# Designing a minibinder against a DUF1572 family protein

The target is a DUF1572 family protein from a Gemmatimonadota bacterium, possibly a single domain of it.

Target sequence: MTVADDFLQASRRFLVDEYPRKIQRAVVGMSEVDLWWRPNDVSNSVGNLLLHLAGNVRQWVVHGLGGRPDVRRRAEEFARNGGLSAAEALTVLRRATDDADAVLAGLDPARLEEDLEIQGLAVRGLDALYHVVEHFSMHTGQILYLAKMRSGTDLGFYVVDEEGKVVDTRW

Its site includes a helical stretch from Arg74 to Ala79, flanked by loops bearing Arg72, Arg73, Arg80 and Asn81. Nearby lie a polar loop from Arg38 to Asn44 and helices carrying His52, Trp60, His131 and His139.

The 70-residue starting binder: SEKSKKHKAEMKEIFDGALKIIKDDNSKEYAEKLYNQVISIEDVNDEVFEQYRGSMKRLVPAALGLTDDI

Predicted complex (target, then binder):
């Protein structure tokens, strides 16, 4: 196993398992009002972030790495104010991450060293995939924070002992 | 209602302004969708108006402007 293979496998784990499971846990019970709630006019809702993650992943992995057509309608991700339930928005995200996973599962690791142009940016394949994962992580944090602001409840993803060691995982 | 009529008239002004600024067909199409949705609502109260006004205000800079998200 090469470092490139390990990077691909870790990326797949984050994009189709770890982040989506945490997001699902936080989002599945949200009312449509809370889903589309924004703190102010310049901030995103959870709904906006879910659509944005789906658009970014589809553009950068499915199109950029996988070679499929770029069909992203980016401005709508930020402008939308309703019209999707939590379940529907989660489905949009899951379809995008499942399609991205299929691309990564079949990806020649040499693709990571190729020069690409994605969203007008010149990047190497490795940098593109790293961008997708780190970007997903950042917005997962925002989604979890917004969900807790609206619910007022702890998500309870981990149990730690008195020494701070993880003794259970609940996501 | 008179409030609903005023809100719809204000939304038309915002929509017309957005169409003058937005260049790409996809964003124009979405602006039209937002406008048509507002017009189709029987009674546009303050909450509904601000929701759609907010969407239109976000659409324009997202389509062509400085952004902190890609």
């Amino acid at each position: 196993m090469t470092v490139a293979d390990d990077f691909l496998q870790a990326s797949r784990r984050f994009l189709v398992d770890e982040y989506p499971r945490k997001i699902q846990r936080a989002v599945v019970g949200m009312s449509e009002v809370d889903l589309w709630w924004r703190p102010n006019d310049v901030s995103n809702s959870v709904g906006n972030l879910l659509l944005h993650l789906a658009g970014n992943v589809r553009q950068w992995v499915v199109h950029g790495l996988g070679g499929r057509p770029d069909v992203r309608r980016r401005a709508e991700e930020f402008a939308r104010n309703g019209g999707l339930s939590a379940a529907e928005a989660l489905t949009v995200l899951r379809r995008a991450t499942d399609d991205a996973d299929a691309v990564l599962a079949g990806l020649d690791p040499a693709r990571l060293e190729e020069d690409l142009e994605i969203q007008g940016l010149a990047v190497r394949g490795l940098d593109a995939l790293y961008h997708v994962v780190e970007h997903f992580s950042m917005h997962t944090g925002q989604i979890l924070y917004l969900a807790k602001m609206r619910s007022g409840t702890d998500l309870g993803f981990y149990v730690v002992d008195e020494e701070g060691k993880v003794v259970d995982t609940r996501w | 209602s008179e409030k609903s009529k005023k809100h719809k008239a204000e939304m038309k002004e915002i929509f017309d302004g957005a169409l003058k600024i937005i260049k790409d067909d996809n964003s124009k199409e979405y602006a039209e969708k937002l406008y048509n949705q507002v017009i189709s609502i029987e009674d546009v109260n303050d909450e509904v108006f601000e929701q759609y006004r907010g969407s239109m205000k976000r659409l324009v800079p997202a389509a062509l402007g400085l952004t902190d998200d890609i």

The binder meets this site with helix 2, helix 3 and its C-terminal tail. Each variant is built on the current lead and compared with it. All structures and binding effects here are predicted by modelling and are not experimental results.

## Helices 2 and 3 and the tail

The first variant, p.Tyr30Leu + p.Gly54Ala + p.Ala62Phe + p.Asp69Pro, is computed to be strongly unfavorable. No reliable binding pose emerges. In the starting binder, Tyr30 rests against target Glu76 and Ala79, Gly54 grazes Arg38, and Ala62 sits against Ala75. Binder Asp69 hydrogen-bonds to target Asn44, His52 and His139, which proline cannot reproduce. That loss is a plausible cause, though any of the replacements could contribute.

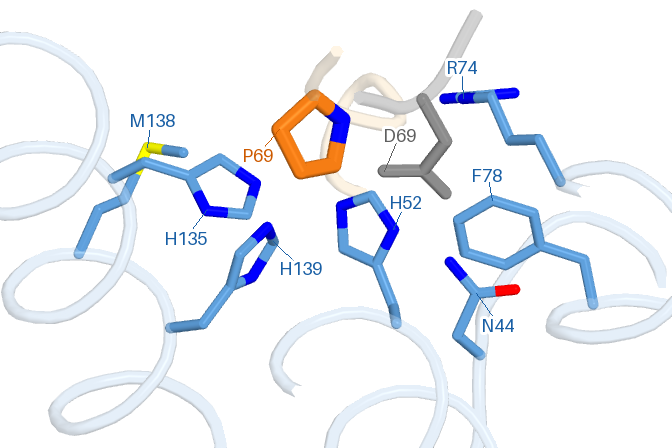
Close-up of p.Asp69Pro near target Asn44, His52 and His139, with the old side chain gray, the new one orange and target residues blue. The close-ups each come from a single predicted structure, whose polar contacts are dashed; the discussion ignores those that don't recur across predictions.

On helix 2, p.Ser27Thr + p.Glu29Trp is computed to be unfavorable, and its pose is also uncertain. Binder Ser27 only brushes target Ala75, whereas Glu29 forms a salt bridge with target Arg73. Tryptophan has no charge to offer the arginine, making that replacement the likelier problem.

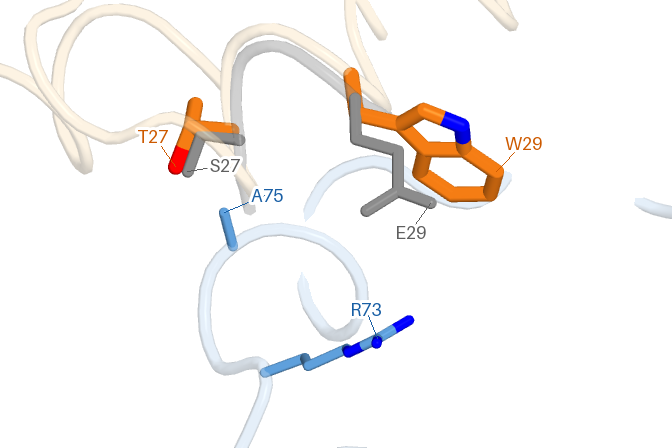
Close-up of p.Ser27Thr + p.Glu29Trp with target Arg73 and Ala75.

The calculation finds p.Tyr30Phe + p.Arg58Phe unfavorable. Binder Phe30 keeps the tyrosine's contacts with target Glu76 and Ala79. On helix 3, Phe58 lies against target Arg38, Asp41, Val42 and Ser43, but gives up the arginine's hydrogen bonds to Asn44 and the Phe78 backbone. Those bonds seem to be worth more than relief from the like charge of target Arg38.

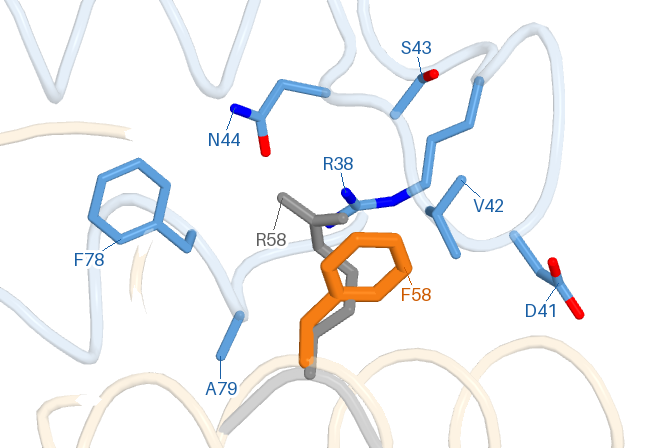
Close-up of p.Arg58Phe among target Arg38, Asp41, Asn44 and Phe78.

In the tail, p.Thr67Asn + p.Asp69Glu is computed to be strongly favorable and becomes the current lead. Binder Asn67 retains a hydrogen bond to target Arg74 while shifting its packing from that residue to Phe78. Glu69 preserves the aspartate's bonds to target Asn44, His52 and His139. Binder Arg58 also settles against target Asn44, and Ile70 against Trp60. The longer acid may let the tail seat better, although the two replacements share the credit.

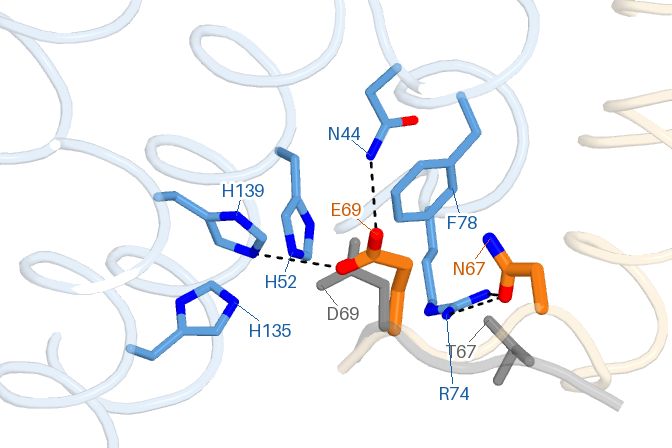
Close-up of p.Thr67Asn + p.Asp69Glu with target Asn44, His52, Arg74, Phe78 and His139.

## Helix 1, the end of helix 3 and the tail

The pair p.Asp16Glu + p.Pro61Ala is computed to be favorable, and both replacements are carried forward. Neither position, in helix 1 and helix 3 respectively, touches the target consistently before or after. Binder Tyr52 gains contact with target Asn81, while Arg58 loses its packing against Asn44. Glutamate and alanine generally suit helices better than aspartate and proline, so the benefit may come through the binder's fold.

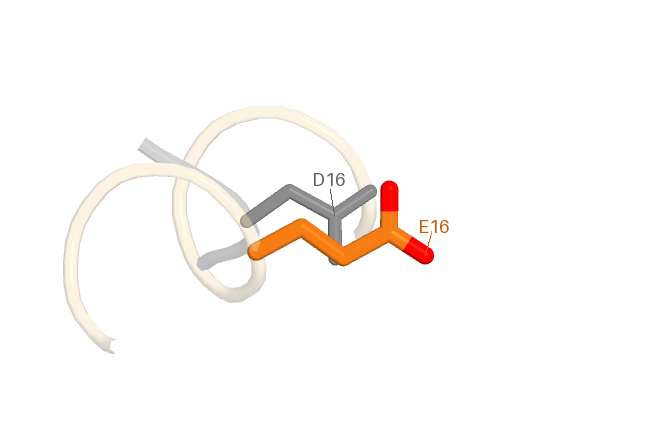
Close-up of p.Asp16Glu, with no target residue near enough to be drawn.

For p.Glu10Tyr + p.Asn67Thr, the computed effect is unfavorable. Binder position 10, in helix 1, makes no lasting target contact with either side chain. Restored Thr67 still hydrogen-bonds to target Arg74 but leans on it instead of Phe78, and binder Ile70 loses target Trp60. This reverses part of the earlier tail rearrangement and suggests that asparagine helps, though Tyr10 could have its own cost.

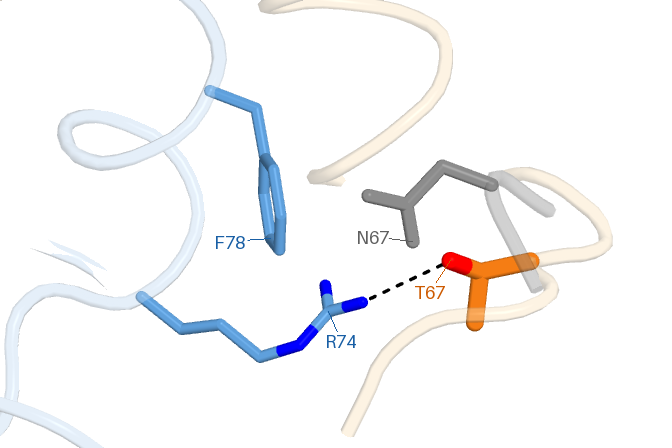
Close-up of p.Asn67Thr beside target Arg74 and Phe78.

Combining p.Glu29Leu + p.Ala62Pro is computed to be highly unfavorable. Binder Leu29 abandons the salt bridge to target Arg73. Ala62 has a backbone hydrogen bond to target Arg74 and nestles against Ala75 and Phe78, whereas Pro62 merely grazes Ala75, perhaps because it distorts helix 3. Binder Asn67 also loses target Phe78. A new salt bridge from binder Lys57 to target Asp41 does not make up the difference.

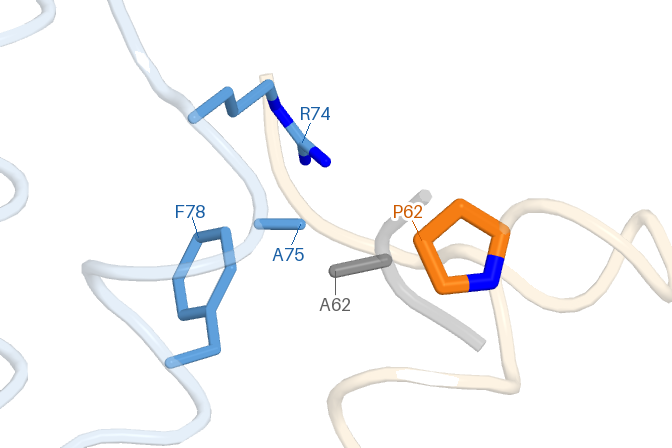
Close-up of p.Ala62Pro with target Arg74, Ala75 and Phe78.

## The target's histidines and Asn81

The variant p.Tyr52Trp + p.Glu69Tyr is computed to be markedly unfavorable. In the current lead, binder Glu69 hydrogen-bonds to target Asn44, though its histidine bonds are no longer evident. Tyr69 trades the Asn44 bond for one to target Gln142 and adds packing against His52, Met138 and His139. On helix 3, Trp52 loses target Asn81. Binder Tyr30, Gln51 and Arg53 also lose contacts that the lead makes with target Arg80, Asn81 and Asp41, respectively.

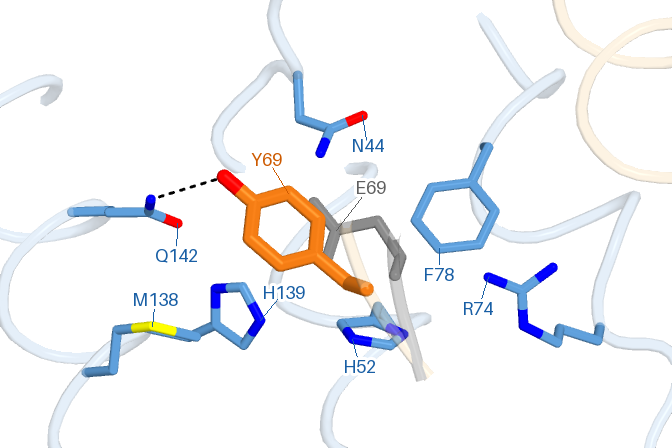
Close-up of p.Glu69Tyr among target Asn44, His52, Met138, His139 and Gln142.

At the same positions, p.Tyr52Ser + p.Glu69Met is likewise computed to be very unfavorable. Binder Met69 lies against target His52, Phe78 and His139 without bonding to Asn44. Ser52 makes no lasting contact, and the same losses recur at binder Tyr30, Gln51 and Arg53. Packing appears to be a poor substitute for an acid in this polar pocket, but both variants also remove binder Tyr52, so the causes remain entangled.

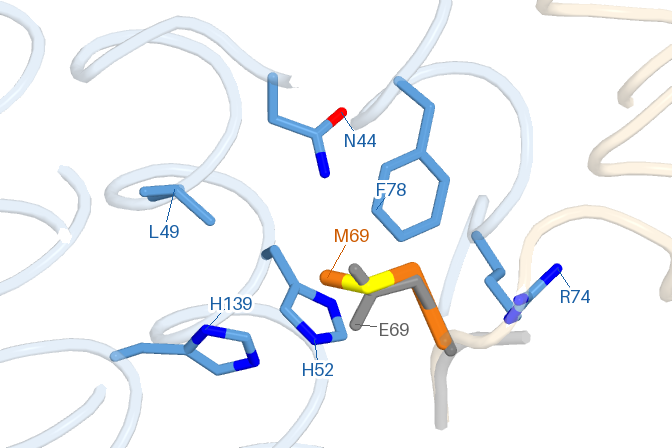
Close-up of p.Glu69Met near target Asn44, His52, Phe78 and His139.

## The surface from target Arg73 to Asn81

A large unfavorable effect is computed for p.Ser27Met + p.Tyr30Trp + p.Ala62Met + p.Ile70Met. Binder Met27 still only skims target Ala75, Trp30 extends its contacts to that alanine, and Met70 keeps the isoleucine's partners. Met62 presses against target Arg74 but loses the backbone hydrogen bond to it, while binder Arg58 loses its contacts with target Arg38 and the Asp41 backbone. Added bulk around Ala75 may displace helix 3.

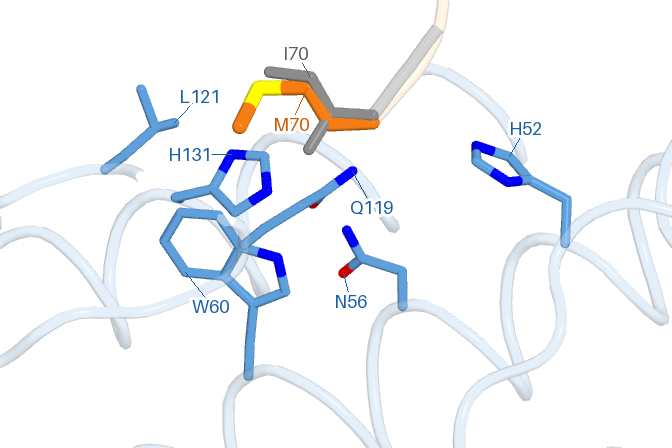
Close-up of p.Ile70Met with target Trp60, Gln119 and His131.

Next, p.Tyr52Phe + p.Arg53Lys is computed to be unfavorable. These chemically conservative helix 3 replacements remove binder Tyr52's contact with target Asn81 and Arg53's salt bridge to Asp41. Binder Gln51 exchanges packing against target Asn81 for a backbone hydrogen bond, Tyr30 loses Arg80, and Ser55 loses its bond to Arg38. Phenylalanine, like tryptophan and serine, fails to keep the Asn81 contact, hinting that both the ring and hydroxyl of tyrosine matter.

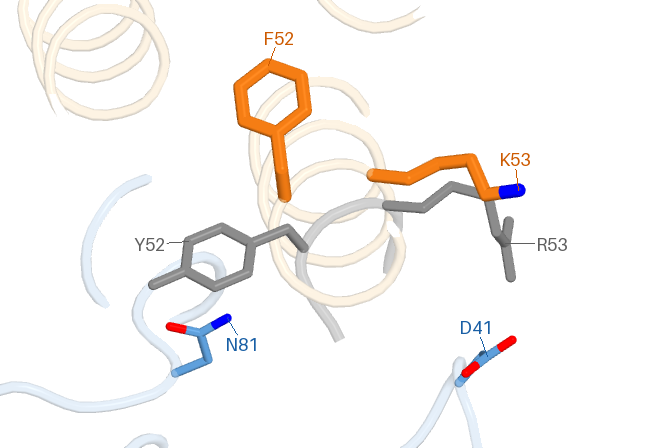
Close-up of p.Tyr52Phe + p.Arg53Lys with target Asp41 and Asn81.

With p.Asn26Tyr + p.Ser55Val, the computed result is strongly unfavorable. On helix 2, Tyr26 rests against target Arg73 as the asparagine does. On helix 3, Ser55 hydrogen-bonds to target Arg38, Asn81 and the Ala79 backbone. Valine touches Ala79 and Asn81 but has no hydroxyl, probably leaving those polar groups less well satisfied. Binder Tyr30 also slips away from target Ala79 and Arg80, and Gln51 stops packing against Asn81.

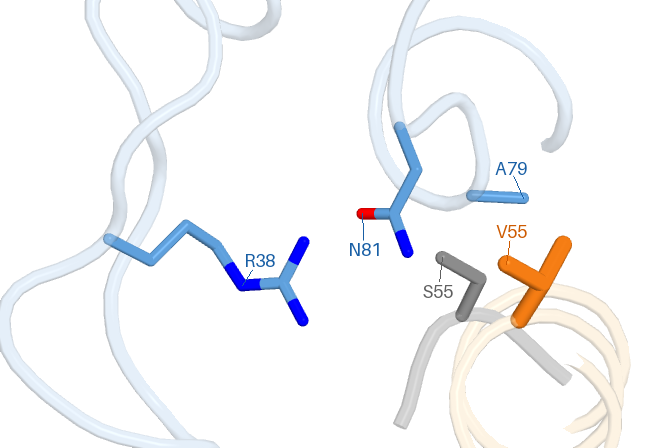
Close-up of p.Ser55Val between target Arg38, Ala79 and Asn81.

The combination p.Tyr30Met + p.Leu59Glu is computed to be very unfavorable and yields no dependable pose. In the current lead, binder Tyr30 and Leu59 both cover target Ala79, with the leucine also touching Ala75. Glutamate would put a charge against this small nonpolar patch, and methionine would remove the flat ring beside it. Either could undermine docking.

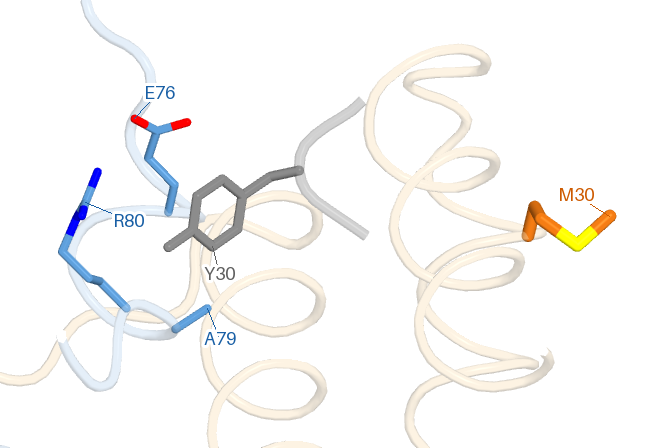
Close-up of p.Tyr30Met near target Glu76, Ala79 and Arg80, with the variant laid onto the earlier design's pose.

## The target's Arg38 loop and the binder's last residue

The variant p.Asp25Glu + p.Asn45Ser + p.Gly54Asn + p.Ile70Tyr is computed to be favorable and becomes the current lead. Binder positions 25 and 45 have no sustained target contact before or after. Where Gly54 only brushes the target, Asn54 hydrogen-bonds to Arg38 and the Asp41 backbone, although binder Arg53 loses its salt bridge to that aspartate. Tyr70 exchanges target Trp60 for Leu121, keeping contact with His131 and backbone bonds to Arg72 and Gln119. Positions 54 and 70 are the likeliest contributors, but neither is isolated.

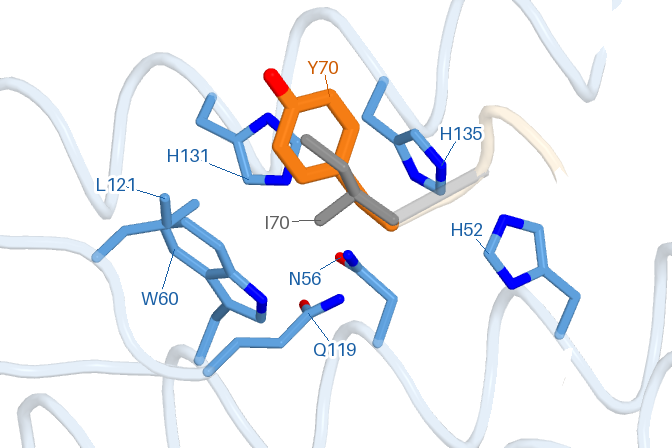
Close-up of p.Ile70Tyr with target Trp60, Gln119, Leu121 and His131.

The calculation makes p.Tyr30Arg + p.Arg58Ile strongly unfavorable, with no trustworthy pose. Binder Arg58 in the current lead hydrogen-bonds to target Asn44 and the backbones of Asp41, Ser43 and Phe78. Isoleucine's side chain can supply none of these bonds. Arg30, meanwhile, would replace an aromatic ring with a positive charge near target Arg80, a possible further cost.

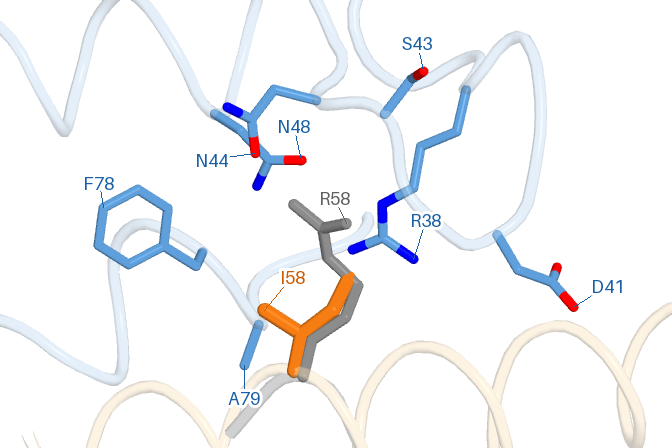
Close-up of p.Arg58Ile near target Asp41, Ser43, Asn44 and Phe78, with the variant laid onto the earlier design's pose.

The pair p.Glu29Gln + p.Tyr70Trp is computed to be unfavorable. Binder Trp70 keeps the tyrosine's contacts and also reaches target Trp60 and His135. Gln29, similar in shape to glutamate but neutral, forms no salt bridge and scarcely meets target Arg73. The lost charge pairing may outweigh the broader packing, although tryptophan is never tested alone.

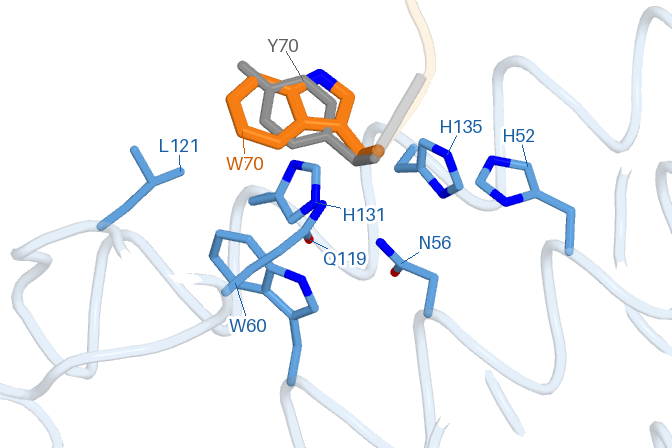
Close-up of p.Tyr70Trp among target Trp60, Leu121, His131 and His135.

## What the target wants from a binder

The best design overall carries p.Asp16Glu + p.Asp25Glu + p.Asn45Ser + p.Gly54Asn + p.Pro61Ala + p.Thr67Asn + p.Asp69Glu + p.Ile70Tyr. It is computed to be far more favorable than the start, with a confidently predicted interface.

Final sequence: SEKSKKHKAEMKEIFEGALKIIKDENSKEYAEKLYNQVISIEDVSDEVFEQYRNSMKRLVAAALGLNDEY

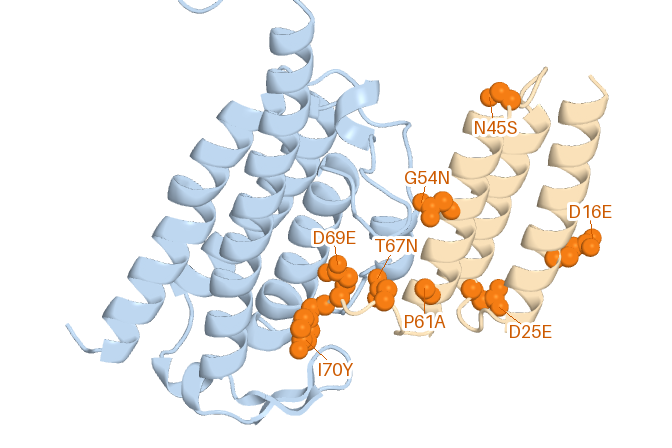
The whole final complex, with the target pale blue, the binder pale orange and side chains that differ from the start shown as orange spheres.

Because replacements always come in groups, individual preferences are inferences. On binder helix 2, the predictions favor an acid at 29 facing target Arg73 and tyrosine at 30 across Glu76, Ala79 and Arg80. On helix 3, they favor Tyr52 beside target Asn81, and the hydrogen-bonding side chains Asn54, Ser55 and Arg58 toward the Arg38 loop and the Phe78 to Asn81 stretch. Nonpolar Leu59 and small Ala62 suit the patch around target Ala75. In the tail, they favor Asn67 against target Arg74 and Phe78, Glu69 reaching Asn44, and Tyr70 against Leu121 and His131.

The predictions argue against removing the charge at binder position 29 or 69, nonpolar side chains at 55 or 58, a charge at 59, bulk at 62, and proline late in helix 3. On this largely polar site, variants that gain packing while losing hydrogen bonds or salt bridges are repeatedly computed to be unfavorable.